# An antibody Fv against a C2 domain-containing protein

The starting design was an antibody Fv modelled against a C2 domain-containing protein from Adineta steineri. Structures and binding outcomes alike were a model's best estimates, and none was measured.

Target sequence: MPTGTLEVIIAEGRRLKDKDTVGQSDPYVEIYLHHKYKQRTTTIQNTNDPVWNERFTFNLHPKDDTIHFDVYDSDVGGKDAIGNGKVKLKHVFDDGKFDDWVKLPAHLGLSNHGDIHVIMTFTPS

Starting design: VH: QVQLVQSGAEVKKPGSSVKVSCKASGGTYIFHSESWVRQAPGQGLEYLGWIIAVFDTAKYNEKFKGRVTITADKSTSTAYMELSSLRSEDTAVYYCAREERDRDSGGILAYWGQGTMVTVSS VL: DVVMTQSPLSLPVTLGQPASISCRSSQSLLLDEDTQLLYWFQQRPGQSPRRLIYKASNRASGVPDRFSGSGSGTDFTLKISRVEAEDVGVYYCMQSIKGPSTFGQGTKLEIK

Backbone model:
């Protein structure tokens, strides 16, 4: 895998609740290549269709092949998972960009917990 | 609904440069990928490159050997494509195109400008 | 670059009859197990291109349901179930798996 800089915008989310859940969430996104080194968006209160437009930068190493997006509903004293998305970086290396909605599949893919709009670009070093 | 409006037709001499503008309206310009495609008379479509303005990052089809520069002005929601060292074979209609983010997840080249005819003749 | 090959290049069709356009790529357009980065565009005479199909099989907003896309890997097809007069134009396939994006040569659809 190539080395370089990955720039990421977490633009927005939509339909960030389980279809069977009533109410609004306080969502934020954790972003990481490696579980121990995460960045996160701010929390947007009281919406299932948040707009973040927040930018993050990651240094890529040869073993980095997947970027992860874990979406949570912020709670007093904790957090509740909404869904987990991921994108394999090979396409971003081959095309130079990614600009799409990332699905947040539910357990075993039985329901959709919405998606988030992610924009990425890769600059080789 | 995004609408892309391009600058008017141009007639250029070989060896000069042309700069075509593309103004987007009806959406947030900063987070869109703006692409440029050309079509020579009677010919097919050819991809030139793209820009994402918020990253100030552009990438080009290497066929043009550094003759293409794509830039954006975030304050006016306008992107520009400049082609230098013009040749007669650069005579074409130049289109800008933008990905759709608000309606479906298919993205690429969803909205197209009206096209700008660039004629290169001596 | 990824080479995109369309066939036929000229397609005369009787009004109301089906039409089928083939597109083959020089390498797989599969992004993941479900996603094919293959697109179809229509260009009516004197107009800008219009996106018809994204990710191989999804109709773009406002595209009539007589248009459908199918295929996977390297072989793709655009079908028009019943050709109408407004369908006259040139049809292009395009890949976005690897930069630069590349188009097929175009298929000119005409009413005979």
């Amino acid at each position: 895998m190539p080395t370089g800089t990955l720039e990421v915008i977490i633009a927005e989310g939509r339909r960030l609740k389980d279809k069977d859940t009533v109410g609004q969430s306080d969502p934020y996104v954790e972003i990481y290549l490696h579980h121990k080194y995460k960045q996160r968006t701010t929390t947007i209160q009281n919406t299932n269709d948040p707009v973040w437009n927040e930018r993050f930068t990651f240094n890529l190493h040869p073993k980095d092949d997947t970027i992860h997006f874990d979406v949570y509903d912020s709670d007093v004293g904790g957090k509740d998972a909404i869904g987990n998305g991921k994108v394999k970086l090979k396409h971003v290396f081959d095309d130079g960009k990614f600009d799409d909605w990332v699905k947040l599949p539910a357990h075993l893919g039985l329901s959709n917990h919405g998606d988030i709009h992610v924009i990425m670009t890769f600059t080789p070093s | 609904q995004v609408q892309l409006v391009q600058s008017g037709a141009e007639v250029k001499k070989p060896g000069s440069s042309v700069k075509v503008s593309c103004k987007a309206s009806g959406g947030t310009y900063i987070f869109h990928s703006e692409s440029w495609v050309r079509q020579a008379p009677g010919q097919g479509l050819e991809y030139l490159g793209w820009i994402i303005a918020v990253f100030d990052t552009a990438k080009y089809n290497e066929k043009f050997k550094g003759r293409v520069t794509i830039t954006a002005d975030k304050s006016t929601s306008t992107a520009y494509m400049e082609l230098s060292s013009l040749r007669s074979e650069d005579t074409a209609v130049y289109y800008c195109a933008r990905e759709e983010r608000d309606r479906d997840s298919g993205g690429i080249l969803a909205y197209w400008g009206q096209g700008t005819m660039v004629t290169v003749s001596s | 670059d990824v080479v995109m090959t369309q066939s036929p290049l000229s397609l005369p069709v009787t009004l109301g009859q089906p039409a089928s356009i083939s597109c083959r790529s020089s390498q797989s357009l599969l992004l993941d197990e479900d996603t094919q980065l293959l697109y179809w565009f229509q260009q009516r005479p004197g107009q800008s291109p219009r996106r018809l199909i994204y990710k191989a099989s999804n109709r773009a907003s406002g595209v009539p349901d007589r248009f459908s896309g199918s295929g996977s890997g390297t072989d793709f097809t655009l079908k028009i179930s019943r050709v109408e007069a407004e369908d006259v134009g040139v049809y292009y396939c395009m890949q976005s798996i690897k930069g630069p994006s590349t188009f097929g040569q175009g298929t000119k659809l005409e009413i005979k």

Numbering runs sequentially along each chain, not by an antibody scheme.

The heavy chain lay across the target's strands. In CDR-H2, heavy-chain Phe55 rested against target Glu7, Val8, Ile9, Arg55, Ile119, Met120 and Thr121. Heavy-chain Phe31 shared part of this patch, while heavy-chain Arg101 in CDR-H3 formed a salt bridge with target Asp99. The light chain met the target's helical His91, Asp94 and Asp95, and light-chain Lys55 paired with target Asp100. This was the first working design, the best so far on which each new design was built.

## Valine in place of heavy-chain Ile52

With valine in place of heavy-chain Ile52, predicted affinity was neither clearly raised nor lowered. The shorter side chain kept target Ile119 but let go of target Lys97. New hydrogen bonds from heavy-chain Ser33 and Lys59 may have compensated. Isoleucine stayed.

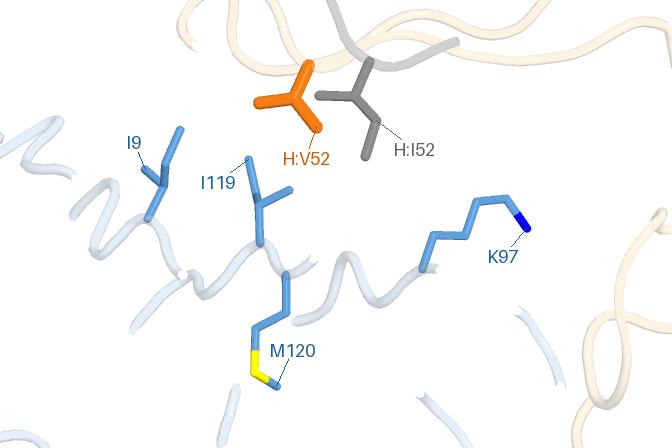
Valine (orange) in place of heavy-chain Ile52 (gray), with target Ile9, Lys97, Ile119 and Met120 in blue. In every panel, a dashed line is a polar contact in that particular model; the description keeps to bonds found in a majority of the models.

## Leucine in place of heavy-chain Phe55, tryptophan in place of Ser105

This design's predicted binding was greatly diminished. Heavy-chain Phe55 had covered a broad patch, while Ser105 had only grazed target Asp100. The variant could not be placed reliably, so no contacts showed which change was responsible. Neither was kept.

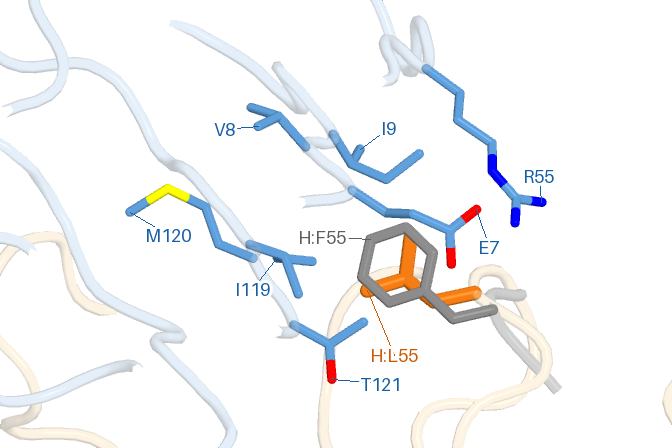
Leucine in place of heavy-chain Phe55, overlaid on the earlier pose with target Ile9, Arg55 and Ile119.

## Glycine in place of heavy-chain Ser33, isoleucine in place of Val54

These changes brought a loss in computed affinity and were dropped. Isoleucine kept valine's contacts with target Ile9 and Arg55, but glycine gave up serine's packing against target Lys97. Heavy-chain Trp50, Ile52 and Thr57 also lost contacts, suggesting a looser fit.

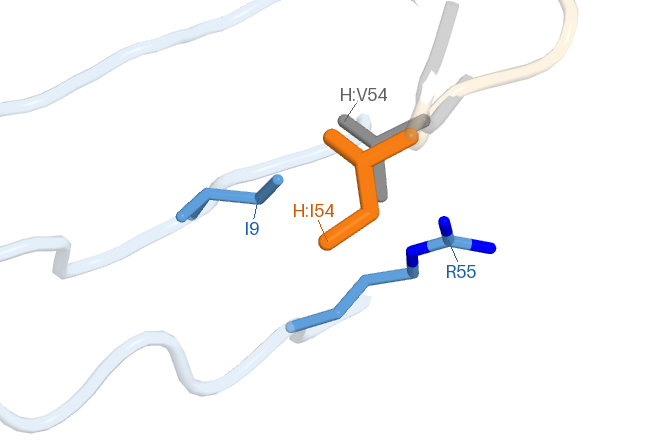
Isoleucine in place of heavy-chain Val54, with target Ile9 and Arg55.

## Isoleucine in place of heavy-chain Ser33

With this change, the design ranked above the working design in predicted binding. Serine had touched target Lys97, whereas isoleucine lay against both Lys97 and Asp99. A larger nonpolar side chain can cover the carbon stems of charged residues, which plausibly outweighed heavy-chain Ile52 losing target Lys97 and Ile119. The change was carried forward.

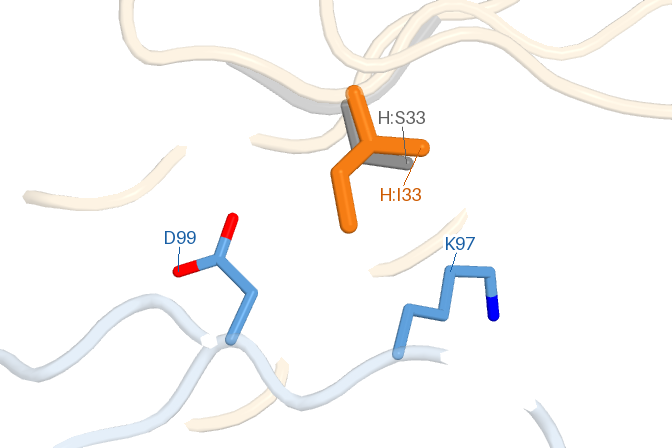
Isoleucine in place of heavy-chain Ser33, with target Lys97 and Asp99.

## Methionine in place of heavy-chain Val54, tryptophan in place of Phe55

The pair was predicted to make a far poorer binder. Methionine lost valine's hold on target Ile9 and Arg55, and tryptophan kept only those residues from phenylalanine's patch. The binder shifted, suggesting that the enlarged loop no longer fitted. The working design stood.

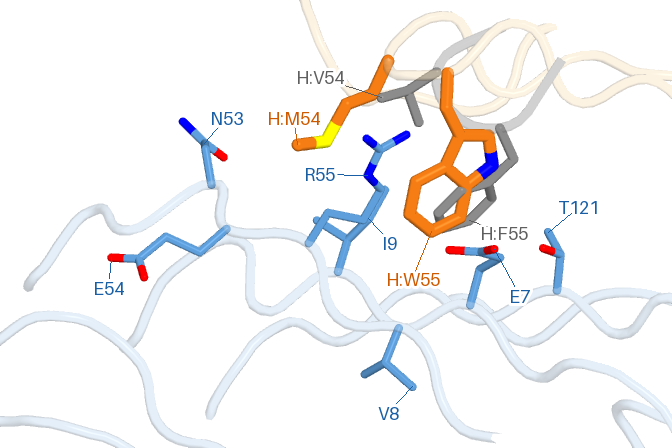
Methionine and tryptophan in place of heavy-chain Val54 and Phe55, with target Ile9, Asn53 and Arg55.

## Leucine in place of heavy-chain Lys59, glutamine in place of light-chain Leu31

When these changes were introduced, modelled binding declined steeply. The lysine had only brushed target Asp95 and Gly96, and the light-chain leucine had rested on target His91. No dependable pose emerged to explain the loss, and both changes were discarded.

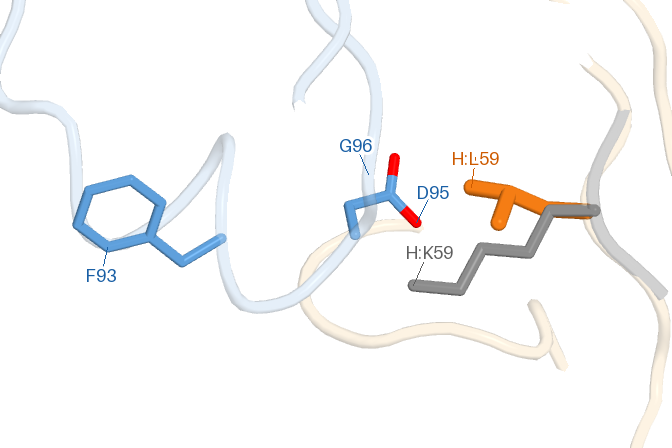
Leucine in place of heavy-chain Lys59, overlaid on the earlier pose with target Phe93, Asp95 and Gly96.

## Arginine in place of heavy-chain Asp102, threonine in place of Ser105

Together these changes raised predicted affinity. Aspartate had sat near target Glu12, a like charge, whereas arginine formed a salt bridge with it, taking over from heavy-chain Arg101. Threonine lost serine's contact with target Trp101. The charge reversal seemed the likelier cause, though it was not tested alone. Both entered the working design.

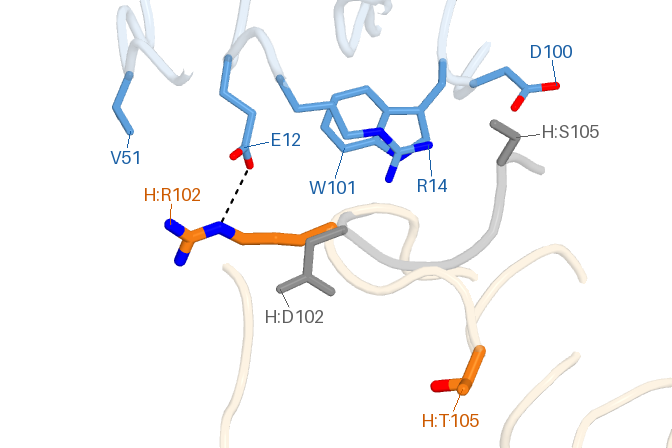
Arginine and threonine in place of heavy-chain Asp102 and Ser105, with target Glu12, Arg14 and Trp101.

## Methionine in place of heavy-chain Arg102, glutamine in place of Asp104

In this design, computed binding was diminished. The neutral replacements removed arginine's salt bridge to target Glu12 and aspartate's to target Arg14, leaving only glancing contacts. Heavy-chain Arg101 also lost its backbone hydrogen bond to target Trp101. Charge pairing appeared useful here, and the charged residues stayed.

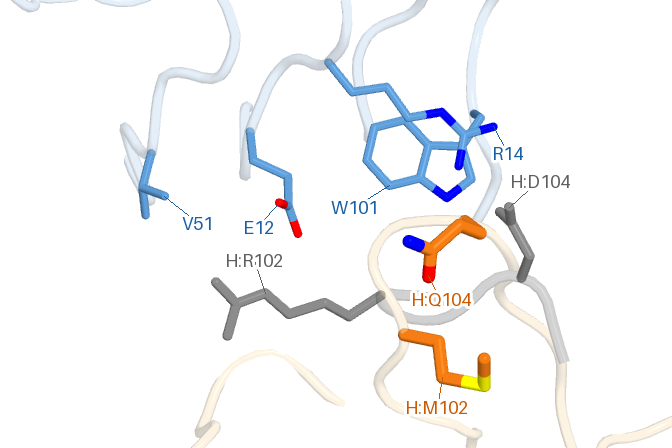
Methionine and glutamine in place of heavy-chain Arg102 and Asp104, with target Glu12, Arg14 and Trp101.

## Phenylalanine in place of heavy-chain Thr57, arginine in place of light-chain Ser96

This variant showed a large loss in predicted affinity and was set aside. Phenylalanine touched target Thr121, as threonine had. Arginine exchanged serine's backbone hydrogen bond to target His91 for a salt bridge with target Asp95, but came close to target Lys97. That repulsion, or lost packing on target Met120 and Asp94, may have outweighed the gains.

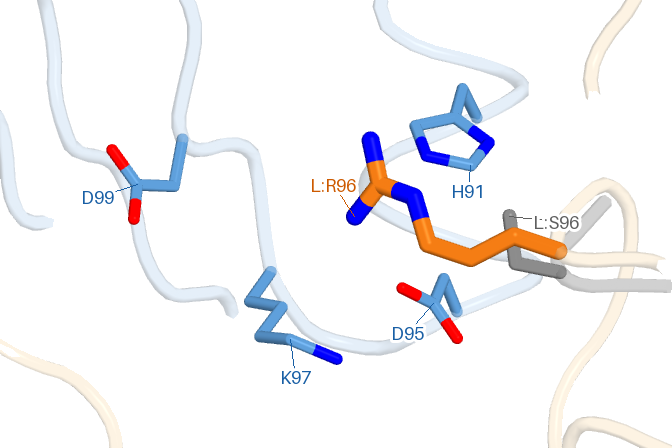
Arginine in place of light-chain Ser96, with target His91, Asp95 and Lys97.

## Methionine in place of heavy-chain Arg102, valine in place of light-chain Ile97

With these changes, the design ranked below the working design in modelled binding. Valine made a backbone hydrogen bond to target His91, which isoleucine had only skimmed, but methionine lost the bridge to target Glu12. Both designs carrying this methionine thus fell back, consistent with the bridge mattering. Neither change was kept.

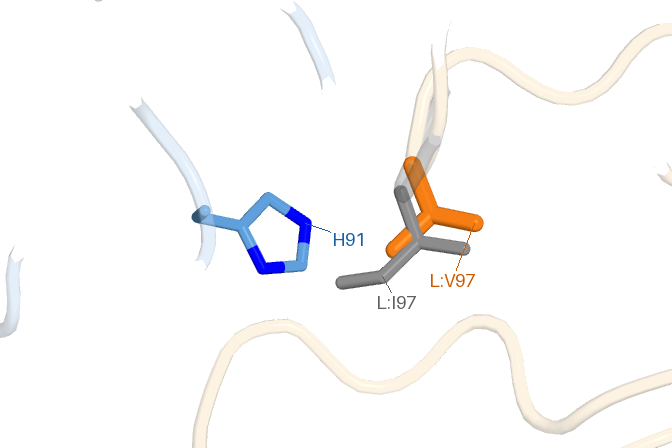
Valine in place of light-chain Ile97, with target His91.

## Lysine in place of heavy-chain Phe55, valine in place of Arg102

The result was expected to be a far poorer binder and was dropped. It had no reliable pose, so the cause remained uncertain. Lysine put a charge where phenylalanine had covered target Ile9 and Ile119, and valine could not pair with target Glu12 as arginine had.

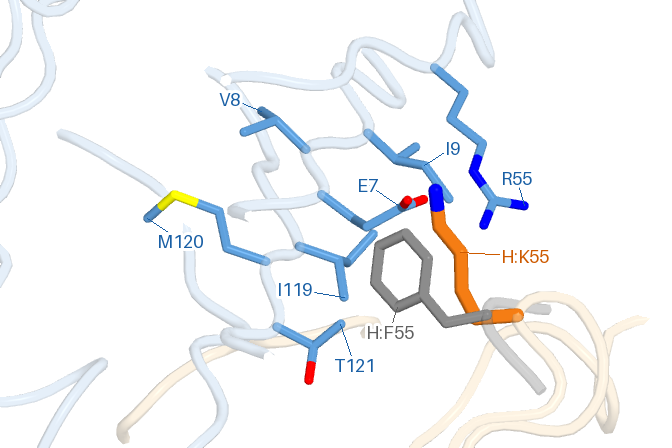
Lysine in place of heavy-chain Phe55, overlaid on the earlier pose with target Ile9, Arg55 and Ile119.

## Leucines in place of heavy-chain Val54 and Thr57

When both leucines went in, predicted binding declined sharply. Heavy-chain position 54 moved from target Ile9 and Arg55 to Asn53, and position 57 from target Thr121 to Arg55. Heavy-chain Phe31 and Phe55 both lost target Ile119, suggesting that the added bulk displaced neighbouring packing. The working design was unchanged.

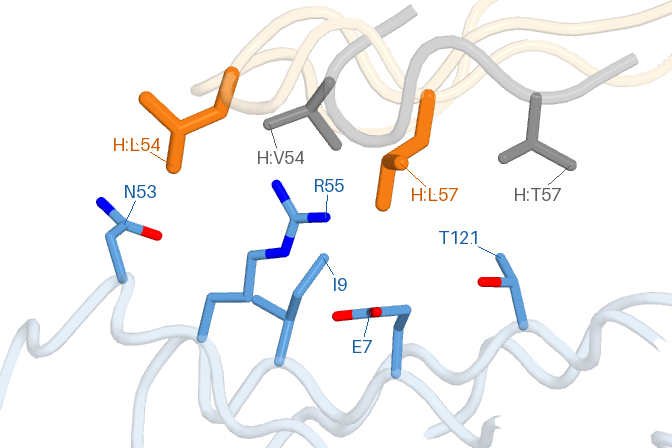
Leucines in place of heavy-chain Val54 and Thr57, with target Ile9, Asn53, Arg55 and Thr121.

## Tyrosine in place of heavy-chain Phe31, aspartate in place of Glu34

Relative to the working design, this pair raised computed affinity. Tyrosine kept the ring's packing on target Ile9, Ala11, Asn53 and Ile119 and added a hydrogen bond to Asn53. Neither acid at heavy-chain position 34 made steady target contact. Elsewhere, heavy-chain Tyr29 gained packing on target Glu12, and heavy-chain Ile52 regained target Lys97. The hydroxyl offered a simple explanation, but aspartate may have helped indirectly. Both were carried forward.

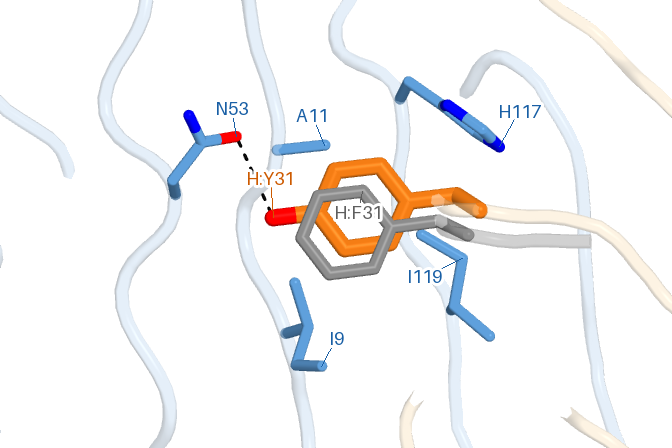
Tyrosine in place of heavy-chain Phe31, with target Ile9, Ala11, Asn53 and Ile119.

## Asparagine in place of heavy-chain Trp50, tyrosine in place of Thr57

Modelled binding was severely diminished in this design, which was discarded. Tryptophan had covered target Gly96 and Lys97, and threonine had just reached target Thr121. Losing one ring or adding the other could have hurt, but there was no trustworthy pose to tell which.

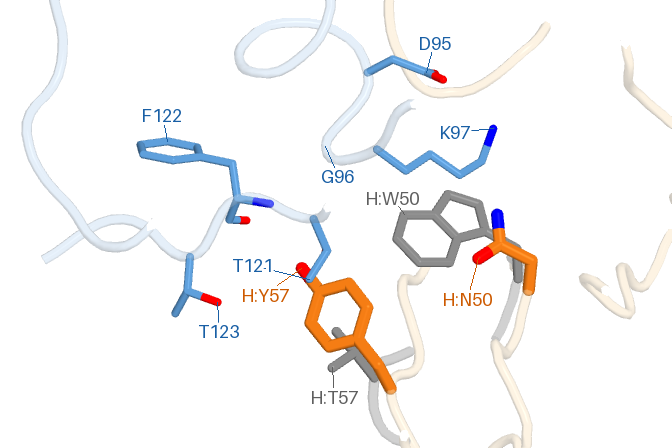
Asparagine and tyrosine in place of heavy-chain Trp50 and Thr57, overlaid on the earlier pose with target Gly96, Lys97 and Thr121.

## Methionine in place of heavy-chain Phe55

This variant gave essentially no change in predicted affinity. Methionine kept target Glu7, Ile9, Met120 and Thr121 but lost Arg55 and Ile119, while heavy-chain Thr57 settled against target Thr121. A flexible nonpolar side chain could apparently stand in for the ring. Phenylalanine was retained.

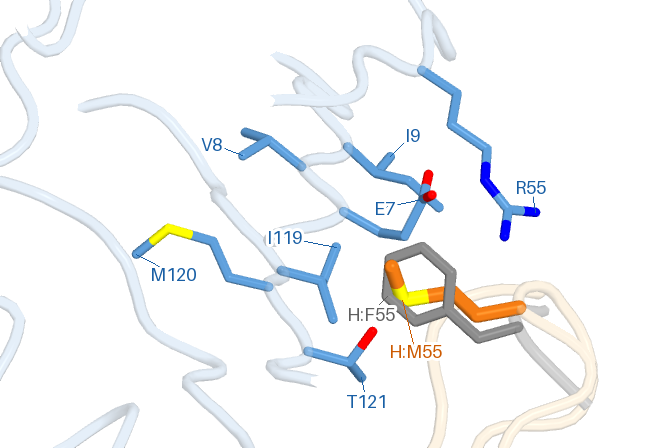
Methionine in place of heavy-chain Phe55, with target Glu7, Ile9, Met120 and Thr121.

## Methionine in place of heavy-chain Val54, tryptophan in place of Phe55, in a new background

With this pair, the design ranked below the updated working design in predicted binding. Methionine lost valine's contact with target Ile9. Tryptophan held target Ile9, Arg55 and Ile119 but lost Glu7, Met120 and Thr121. The penalty was smaller than before, yet again suggested a poor fit, and the pair was dropped.

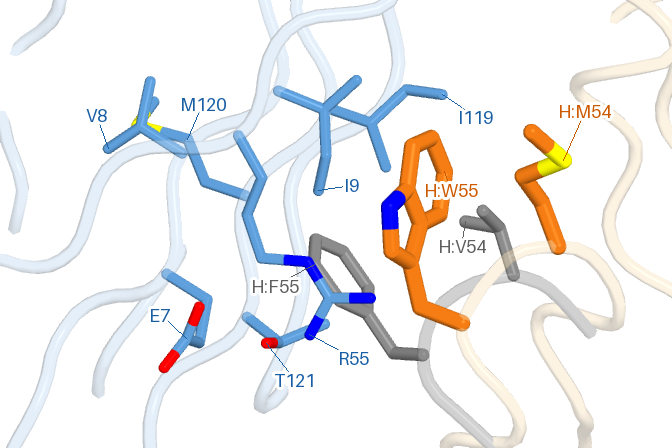
Methionine and tryptophan in place of heavy-chain Val54 and Phe55, with target Ile9, Arg55 and Ile119.

## Histidine in place of light-chain Leu37

When histidine was introduced, computed binding held about steady. It lay against target His91, which leucine by then only grazed, and a backbone hydrogen bond to that residue passed from light-chain Ile97 to Ser96. Light-chain Asp32 also reached target Lys88. The added contacts brought no evident advantage, so leucine stayed.

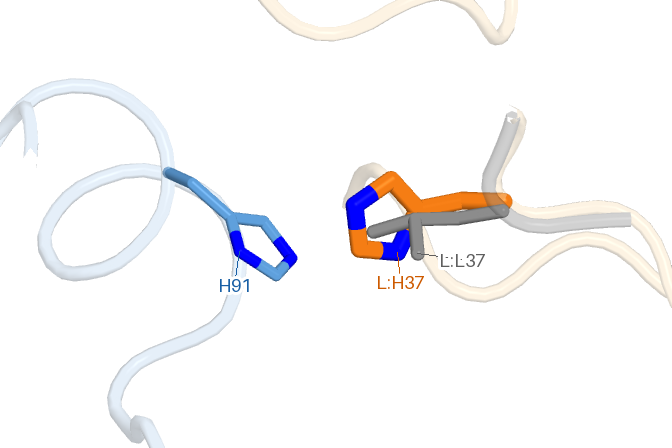
Histidine in place of light-chain Leu37, with target His91.

## The final design and what the target favored

The best design combined five heavy-chain changes: tyrosine in place of Phe31, isoleucine in place of Ser33, aspartate in place of Glu34, arginine in place of Asp102 and threonine in place of Ser105. It ranked far above the start in predicted binding, with a confidently modelled interface.

Final design: VH: QVQLVQSGAEVKKPGSSVKVSCKASGGTYIYHIDSWVRQAPGQGLEYLGWIIAVFDTAKYNEKFKGRVTITADKSTSTAYMELSSLRSEDTAVYYCAREERRRDTGGILAYWGQGTMVTVSS VL: DVVMTQSPLSLPVTLGQPASISCRSSQSLLLDEDTQLLYWFQQRPGQSPRRLIYKASNRASGVPDRFSGSGSGTDFTLKISRVEAEDVGVYYCMQSIKGPSTFGQGTKLEIK

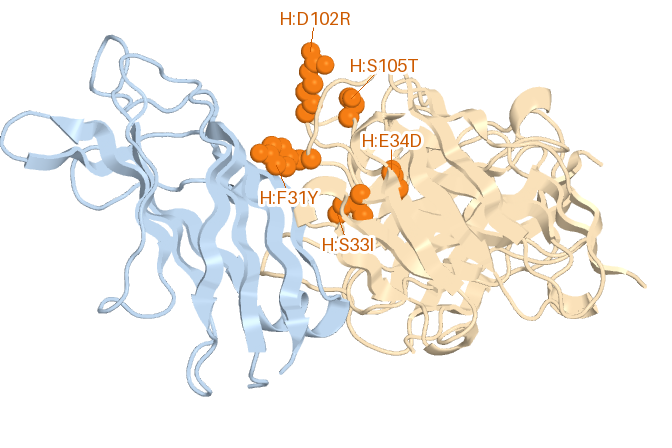
The final complex, with the target pale blue, the binder pale orange and side chains differing from the start as orange spheres.

The predictions favored close nonpolar packing around target Ile9 and Ile119. Heavy-chain position 55 accepted phenylalanine or methionine, and position 31 suited a tyrosine that also hydrogen-bonded to target Asn53. Over target Gly96, Lys97 and Asp99, they favored keeping heavy-chain Trp50 alongside Ile33, the only gain traced to a single change.

In CDR-H3 they favored complementary charges: heavy-chain Arg101 against target Asp99 and Asp100, heavy-chain Asp104 against target Arg14, and heavy-chain Arg102 near target Glu12, although that last bridge was not among the final design's contacts. The light chain held the target's helix through light-chain Leu31, Lys98 and backbone hydrogen bonds, while light-chain Lys55 paired with target Asp100.

The predictions disfavored designs that enlarged heavy-chain Val54 or Thr57, removed the CDR-H3 charges, put leucine, lysine or tryptophan at heavy-chain position 55, or replaced heavy-chain Trp50 or Lys59 or light-chain Leu31 or Ser96. All of these came as paired changes, so the warning is firmer for each combination than for any one residue.